Side-chain swaps in an antibody Fv modelled against a bacterial DUF2442 protein

The target was a bacterial protein containing a DUF2442 domain, and the sequence used may represent that domain alone.

Target sequence: MNPRVISVEAIKDHTLKLSFENNETRLFDVSPFLEKGIFKELQDYNYFKRVSVAFGSVEWPHEQDFSNDTLYLLSTSLDS

Starting antibody Fv, heavy and light chains: VH: QVQLVQSGAEVKKPGASVKVSCKASGYTLTDYHINWVRQAPGQGLEWIGVIDPEDDETWLDQKFKDRVTITVDKSTSTAYMELSSLRSEDTAVYYCARENSILRKMSYWGQGTLVTVSS VL: EIVLTQSPATLSLSPGERATLSCRASESVKDDGITYLNWFQQKPGQPPKLLIHAAKVLESGVPSRFSGSGSGTDFTLTISSLEPEDFAVYFCQQQPNKYGTFGGGTKVEIK

Predicted complex (target, then binder):
Amino acid sequence: MNPRVISVEAIKDHTLKLSFENNETRLFDVSPFLEKGIFKELQDYNYFKRVSVAFGSVEWPHEQDFSNDTLYLLSTSLDS
Amino acid sequence: QVQLVQSGAEVKKPGASVKVSCKASGYTLTDYHINWVRQAPGQGLEWIGVIDPEDDETWLDQKFKDRVTITVDKSTSTAYMELSSLRSEDTAVYYCARENSILRKMSYWGQGTLVTVSS
Amino acid sequence: EIVLTQSPATLSLSPGERATLSCRASESVKDDGITYLNWFQQKPGQPPKLLIHAAKVLESGVPSRFSGSGSGTDFTLTISSLEPEDFAVYFCQQQPNKYGTFGGGTKVEIK
């Protein structure tokens, strides 16, 4: 089972900085999803910043979310 | 939808200059870096340089630093690359590409602009 | 200046075979804990397509038969079972500090 998200920070270039319960920090690029359905709203950076942790993953106020597996498998590990 | 649409093919004589445009749409230009890459016929990819459109700061490969100028026009959401003192070996397809500067990856590319330098 | 050396220059294989492409950097491509080694695919008449960033992270929409591995200066792109659309040229690329370079490419061609 992939580790759960315990914190999230929205940073520039539509990138999320994610902390996982296994003490990993990873960077997730949201940009490939910004043209898809309800994710189009995330193009607005003021809205994008409103991301929060939910149920071991992340969500936005209008119910955009990603699966925990998507966040972990498609993110880049920080090796420090 | 993110698109990078480049200007059309150019034919130039040695010693001239060429200015290739790259019009960005579907996102805010100042949010991402723009790279320029070229490919001579039958050859590999050659990185030229990058611009941060937010502050116009550029980084150029040493091979090109004396002949290349990379700029942006924020009012038209267009990046430009100008190459001067053209030689026949500058014949290539020139690409612009949008970079995520945090992950340092180029996910979105223009269609390419063929520049032919011949006498 | 970091030089990326790809080998072999040409890889002649049949559909269904495993392809292993190598990229070696003249010095480390790691910066601030991230390995900035990317892989691109290019077909004739098309711009390059990003497949993998950070040595091993698959881009969205790229088939799972593609994988990246390696660390330090030695990197590998693997295609577990070649499909007809995978016959193309592959480039490694690095961008550890705002200055990018490409390897010379490996052409994967049908035997």

The site took in the target's Ile11 to Thr15, a stretch from Leu27 to Lys36, and the tail from Leu74 to Ser80. Numbering runs sequentially along each chain. All structures and binding outcomes were computed, and none was measured. Each mutant was built on the best design so far, and its swaps were carried forward only if predicted binding improved.

1. With tyrosine in place of light Ser60, in CDR-L2, binding was expected to be stronger than the starting design's. Serine had packed against the target's Pro32 alone, whereas the ring also reached Phe33 and Lys36, probably burying more nonpolar surface. Heavy Tyr108 gained a hydrogen bond to the backbone of target Ser31. The swap was kept.

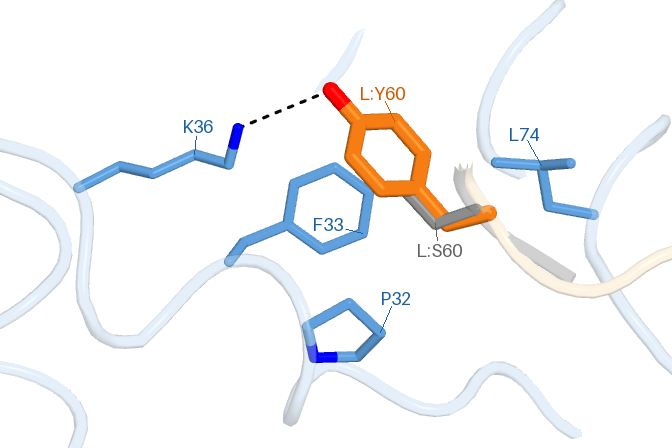
Tyrosine in place of light Ser60 near target Pro32, Phe33 and Lys36, with the old side chain gray, the new one orange and target residues blue. Throughout, dashed lines are the polar contacts of just the one model drawn; only those that persist from model to model count as bonds in the text.

2. With glutamate in place of heavy Ile102 and histidine in place of heavy Tyr108, both in CDR-H3, predicted binding decreased. Glutamate still lay against the target's Ile11 and Lys12, but brought a charge to a partly hydrophobic patch. Histidine lost the bond to the target's Ser31 backbone. Either swap could have been responsible.

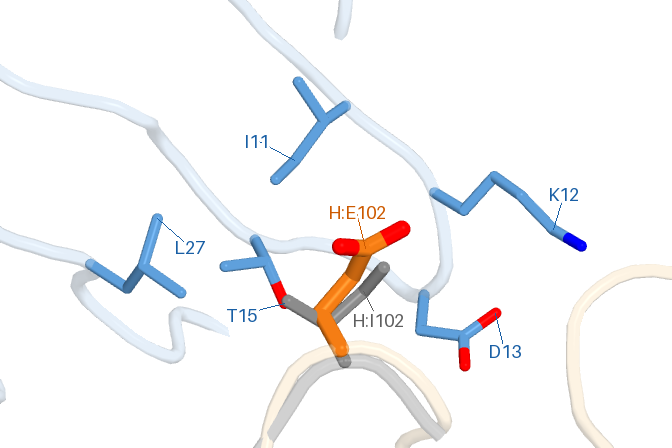
Glutamate in place of heavy Ile102, near target Ile11, Lys12 and Leu27.

3. The modelled complex suggested that proline in place of heavy Tyr108 loosened binding. The hydrogen bond to the target's Ser31 backbone disappeared, and proline made no lasting contact. Its constrained backbone may also have disturbed the base of CDR-H3.

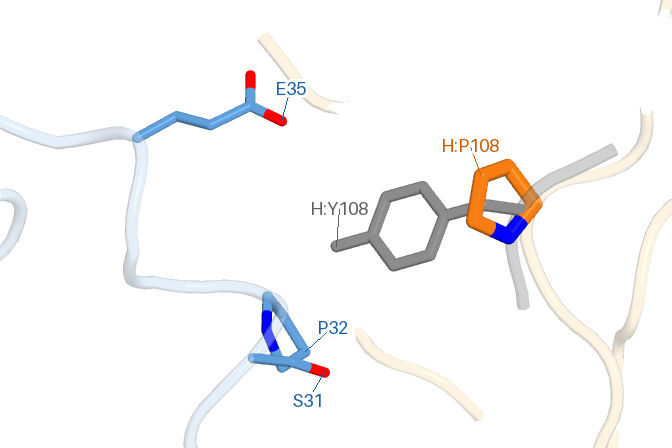
Proline in place of heavy Tyr108, near target Ser31, Pro32 and Glu35.

4. Calculations indicated that serine in place of heavy Leu103, with lysine in place of heavy Tyr108, strongly disfavored complex formation. Leucine had rested on the target's Leu27, Asp29 and Thr76, and tyrosine had bonded to its Ser31. The mutant could not be placed reliably on the target. Lost hydrophobic packing was a plausible cause, though neither swap was tested alone.

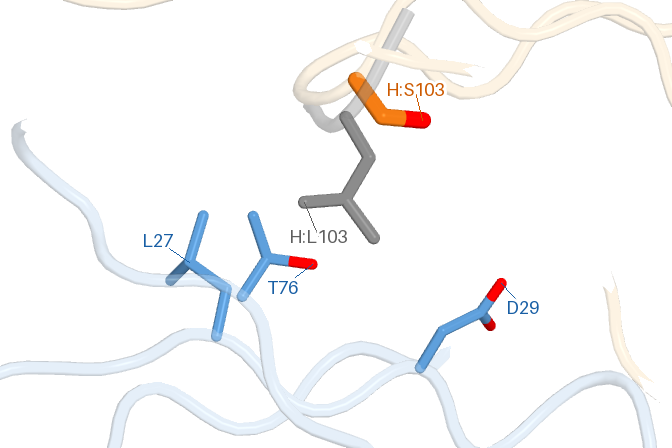
Serine in place of heavy Leu103, near target Leu27, Asp29 and Thr76.

5. Threonine in place of light His53, a framework residue, ranked about level with the best design so far for predicted binding. Histidine had hydrogen-bonded to the target's Thr76, which the shorter threonine only grazed, and heavy Ile102 lost its packing on target Ile11. These losses apparently cost little, but histidine stayed.

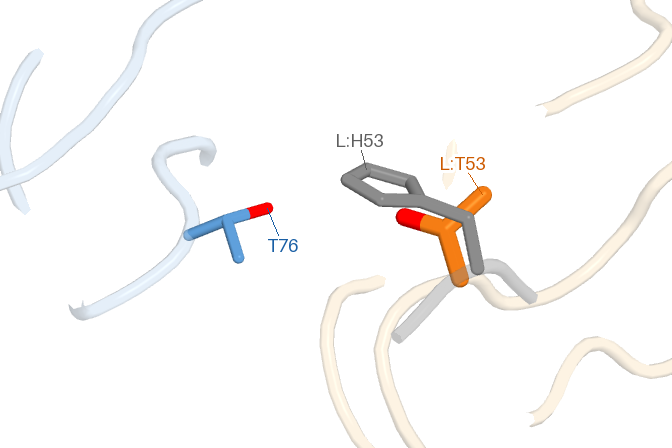
Threonine in place of light His53, beside target Thr76.

6. For the mutant with histidine in place of heavy Asn100 and serine in place of heavy Lys105, expected binding was on par with the best design so far. Histidine kept the hydrogen bond to the target's Thr15 and traded one to the Asp13 backbone for packing on Asp13 and Asp29. Serine gave up the salt bridge to Asp29, while heavy Tyr32 and Tyr108 lost bonds to target His14 and Ser31. The new packing may have offset these losses.

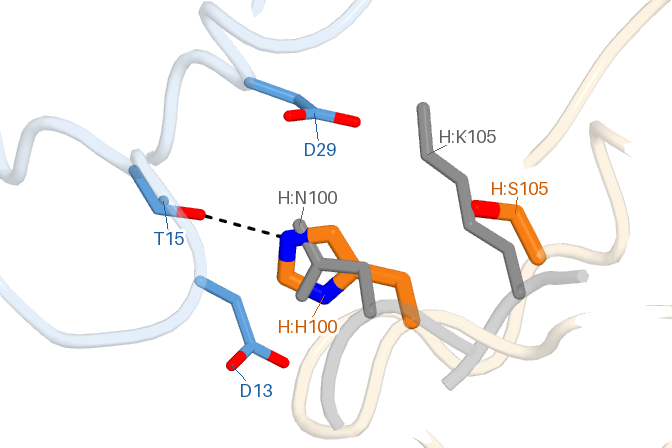
Histidine in place of heavy Asn100 and serine in place of heavy Lys105, near target Asp13, Thr15 and Asp29.

7. Once phenylalanine stood in place of heavy Ile102, predicted binding fell sharply. Isoleucine had fitted against the target's Ile11 and Lys12, but the mutant yielded no dependable binding arrangement. Both side chains are hydrophobic, so the larger, flat ring was probably the wrong shape.

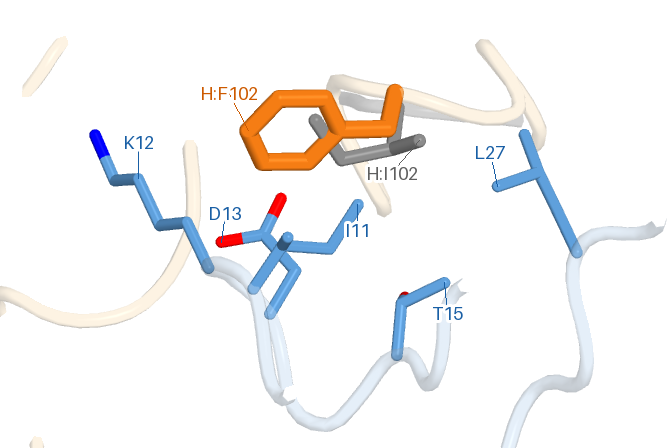
Phenylalanine in place of heavy Ile102, near target Ile11, Lys12 and Leu27.

8. Modelling suggested that arginine in place of light Lys30, in CDR-L1, left binding essentially unchanged. Lysine had formed a salt bridge with the target's Asp79, whereas arginine hardly reached it. An ion pair so near the chain's end may have been too exposed to contribute much.

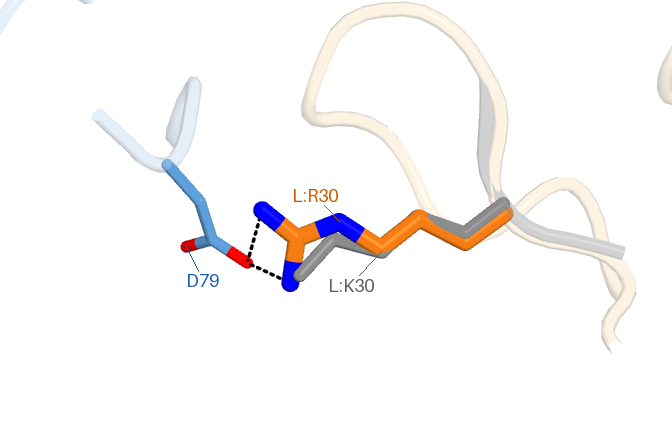
Arginine in place of light Lys30, beside target Asp79.

9. Serine in place of heavy Asp31, with tyrosine in place of light Val57, was calculated to favor complex formation. Valine had only brushed the target's Leu74 to Thr76, while tyrosine packed on Thr76 and hydrogen-bonded to the Ser77 backbone. Serine, like aspartate, made only glancing contact, but removed a negative charge near target Asp13. Heavy Ile102 gained packing on target Leu27, although heavy Lys105, heavy Tyr108 and light Tyr60 gave up some contact. Either swap might have helped, and both were kept.

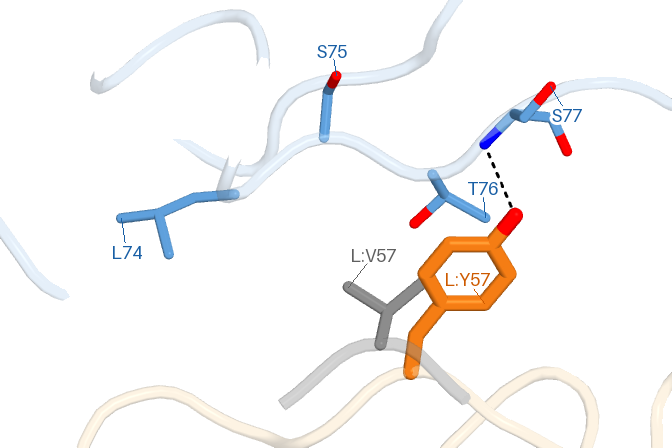
Tyrosine in place of light Val57, along target Leu74 to Ser77.

10. Valine in place of heavy Ser101, in CDR-H3, ranked below the best design so far for predicted binding. Serine had hydrogen-bonded to the target's Asp13 through both backbone and side chain. Valine retained only the backbone bond, and new packing of heavy Asn100 on Asp13 did not appear to compensate for the missing hydroxyl.

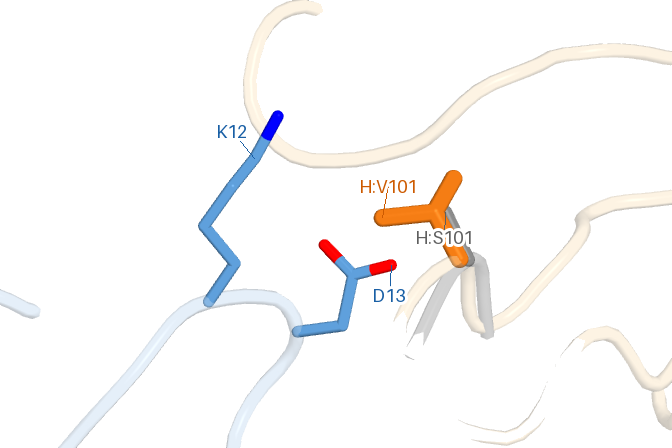
Valine in place of heavy Ser101, near target Lys12 and Asp13.

11. With aspartate in place of heavy Ser101 and glutamate in place of heavy Tyr108, binding was expected to be far weaker. Aspartate kept the backbone bond and gained a salt bridge to the target's Lys12, but set a like charge beside Asp13, where the hydroxyl had bonded. Glutamate lost tyrosine's faint contact with target Ser31 and Pro32. Repulsion was a likely contributor, although the swaps were not separated.

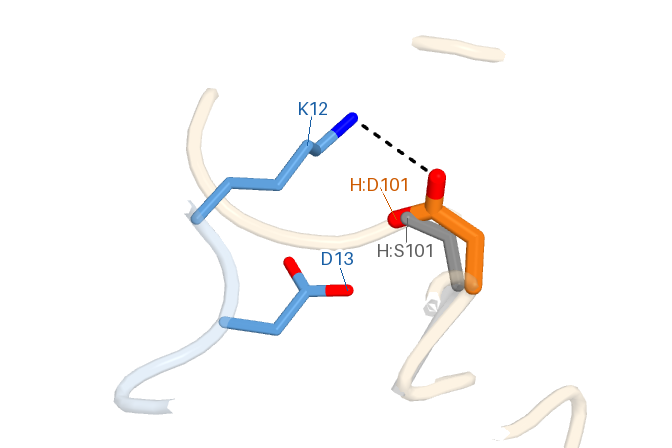
Aspartate in place of heavy Ser101, near target Lys12 and Asp13.

12. With alanine in place of light Gly100, in CDR-L3, predicted binding stayed level. Neither residue made persistent contact with the target, so the added methyl group presumably had nothing to engage.

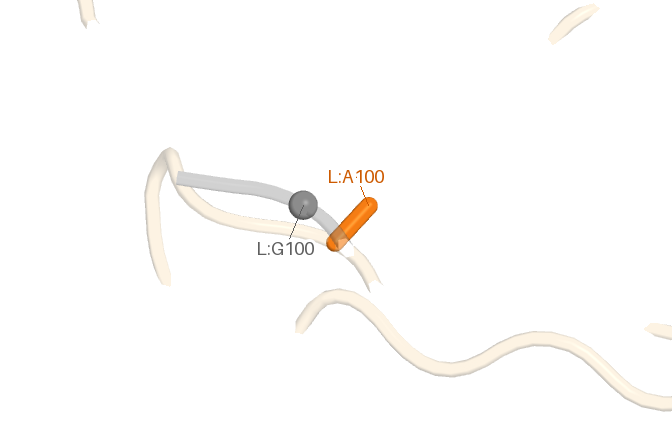
Alanine in place of light Gly100, with no target residue close enough to draw.

13. The model suggested that histidine in place of heavy Tyr32, with phenylalanine in place of light Gly33, loosened binding. Histidine preserved the packing on the target's Asp13 and the bond to its backbone, but lost the bond to His14. Phenylalanine kept glycine's backbone bond with target Asp79 and added packing on Leu78 and Asp79, while heavy Tyr108 settled on target Ser31. The contacts did not clearly explain the decline, since mutant 6 had tolerated losing the His14 bond.

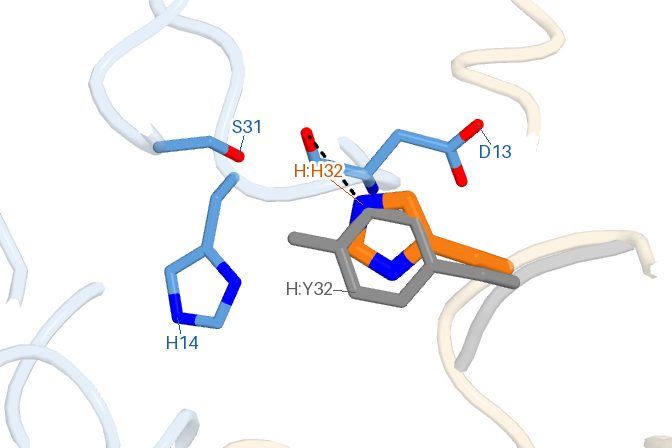
Histidine in place of heavy Tyr32, near target Asp13, His14 and Ser31.

14. Calculations indicated that valine in place of heavy Arg98, at the base of CDR-H3, favored complex formation. Arginine had scarcely met the target's Ser31, and valine made no steady contact, so the benefit was probably indirect, through a resettling of the loops. Heavy Tyr32 gained a backbone hydrogen bond to target Asp13, heavy Glu54 a salt bridge to Lys12, and heavy Tyr108 a hydrogen bond to Ser31. Light Tyr60 lost a hydrogen bond to target Lys36. The swap was kept.

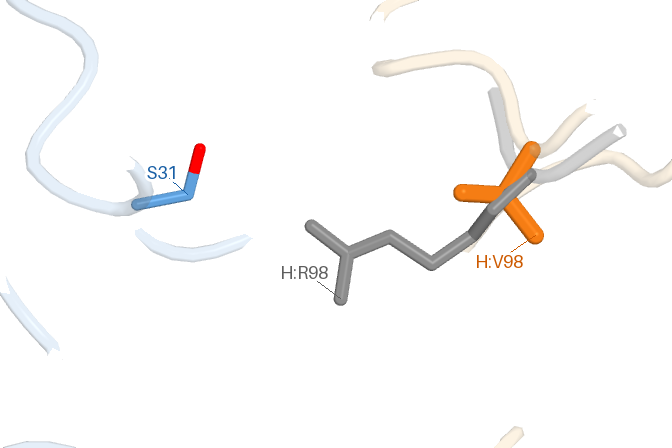
Valine in place of heavy Arg98, near target Ser31.

15. Lysine in place of heavy Asn100 ranked far below the best design so far for predicted binding. Asparagine had bonded to the target's Thr15 and Asp13 backbone. Lysine lost both bonds, instead packing on Asp13 and Asp29, pairing with Asp29 and bonding to target Ser31. Heavy Gln1 and Ile102 gained contacts, but heavy Ser31 and Tyr32 lost their bonds to Asp13. The long side chain seemed to disrupt a network that the histidine mutant, still bonded to Thr15, had partly preserved.

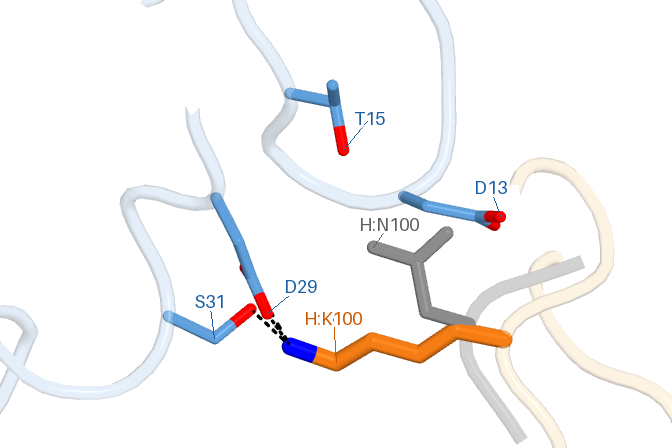
Lysine in place of heavy Asn100, near target Asp13, Thr15, Asp29 and Ser31.

16. With lysine in place of heavy Tyr32, in CDR-H1, expected binding was far weaker. Tyrosine had packed on the target's Asp13 and bonded to both Asp13 and His14, whereas lysine bonded only to target Ser31. Heavy Ser31 and Asn100 lost bonds to Asp13, though Asn100 gained packing there, and heavy Glu54 lost its salt bridge to target Lys12. The ring appeared to have supported its neighbors' contacts too.

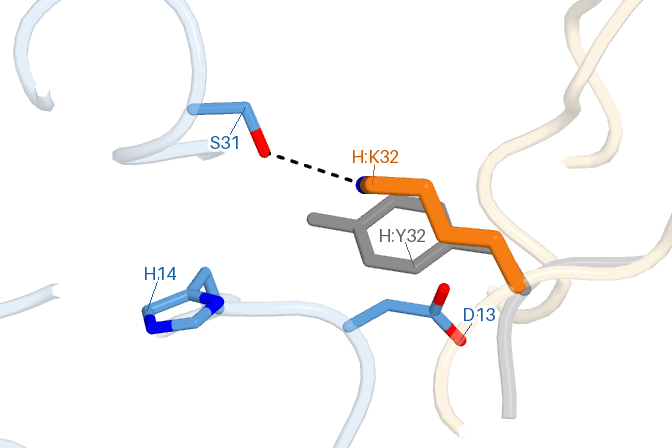
Lysine in place of heavy Tyr32, near target Asp13, His14 and Ser31.

17. Once valine stood in place of light Tyr57 and serine in place of light Tyr60, predicted binding dropped steeply. These reversions removed the rings that had covered the target's Ser75 to Ser77 and its Pro32, Phe33 and Lys36, and no trustworthy complex emerged. The tyrosines evidently mattered as a pair, though their shares were unresolved.

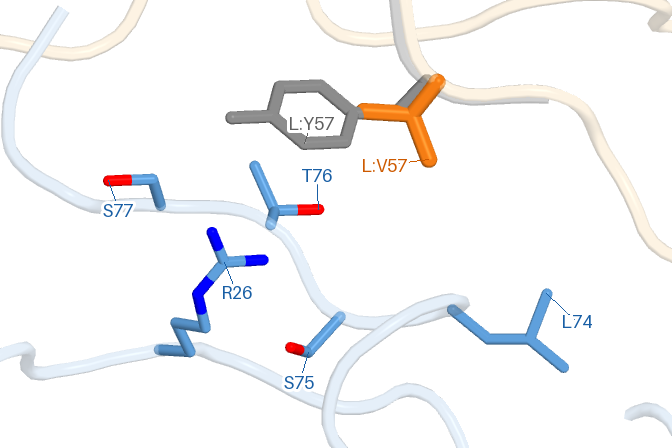
Valine in place of light Tyr57, laid onto the earlier design's pose near target Leu74 to Ser77.

The best design overall was mutant 14, carrying heavy Ser31 and Val98 with light Tyr57 and Tyr60. Its interface was modelled with confidence, and its predicted binding was far better than the starting design's.

Final Fv sequence: VH: QVQLVQSGAEVKKPGASVKVSCKASGYTLTSYHINWVRQAPGQGLEWIGVIDPEDDETWLDQKFKDRVTITVDKSTSTAYMELSSLRSEDTAVYYCAVENSILRKMSYWGQGTLVTVSS VL: EIVLTQSPATLSLSPGERATLSCRASESVKDDGITYLNWFQQKPGQPPKLLIHAAKYLEYGVPSRFSGSGSGTDFTLTISSLEPEDFAVYFCQQQPNKYGTFGGGTKVEIK

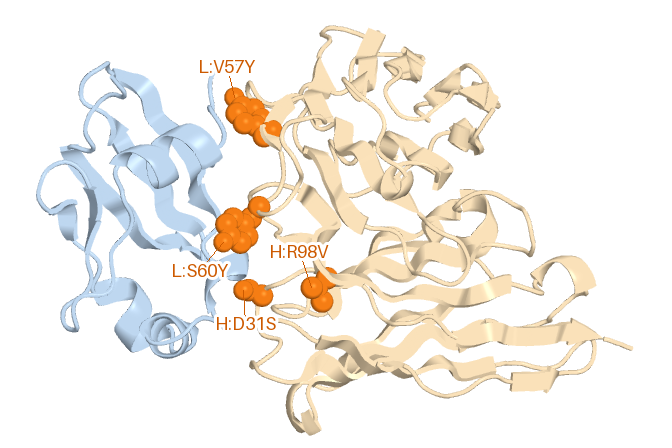
The final complex, with the target pale blue, the binder pale orange and the side chains that differ from the start as orange spheres.

Against this target, the predictions favored a hydrogen-bonding network around its Asp13, His14 and Thr15, supplied by heavy Tyr32, a compact polar Asn100 and the hydroxyl of Ser101. They favored aliphatic side chains at heavy 102 and probably 103, covering the target's Ile11 and Leu27, and tyrosines at light 57 and 60, covering its tail and its Pro32 and Phe33 patch. Tyrosine was preferred at heavy 108, and valine over arginine at heavy 98. They disfavored lysine at heavy 32 or 100, phenylalanine at 102, valine at 101, proline at 108 and, less certainly, an acid facing target Asp13. A new salt bridge did not by itself secure stronger predicted binding, least of all when it displaced the hydrogen bonds around Asp13.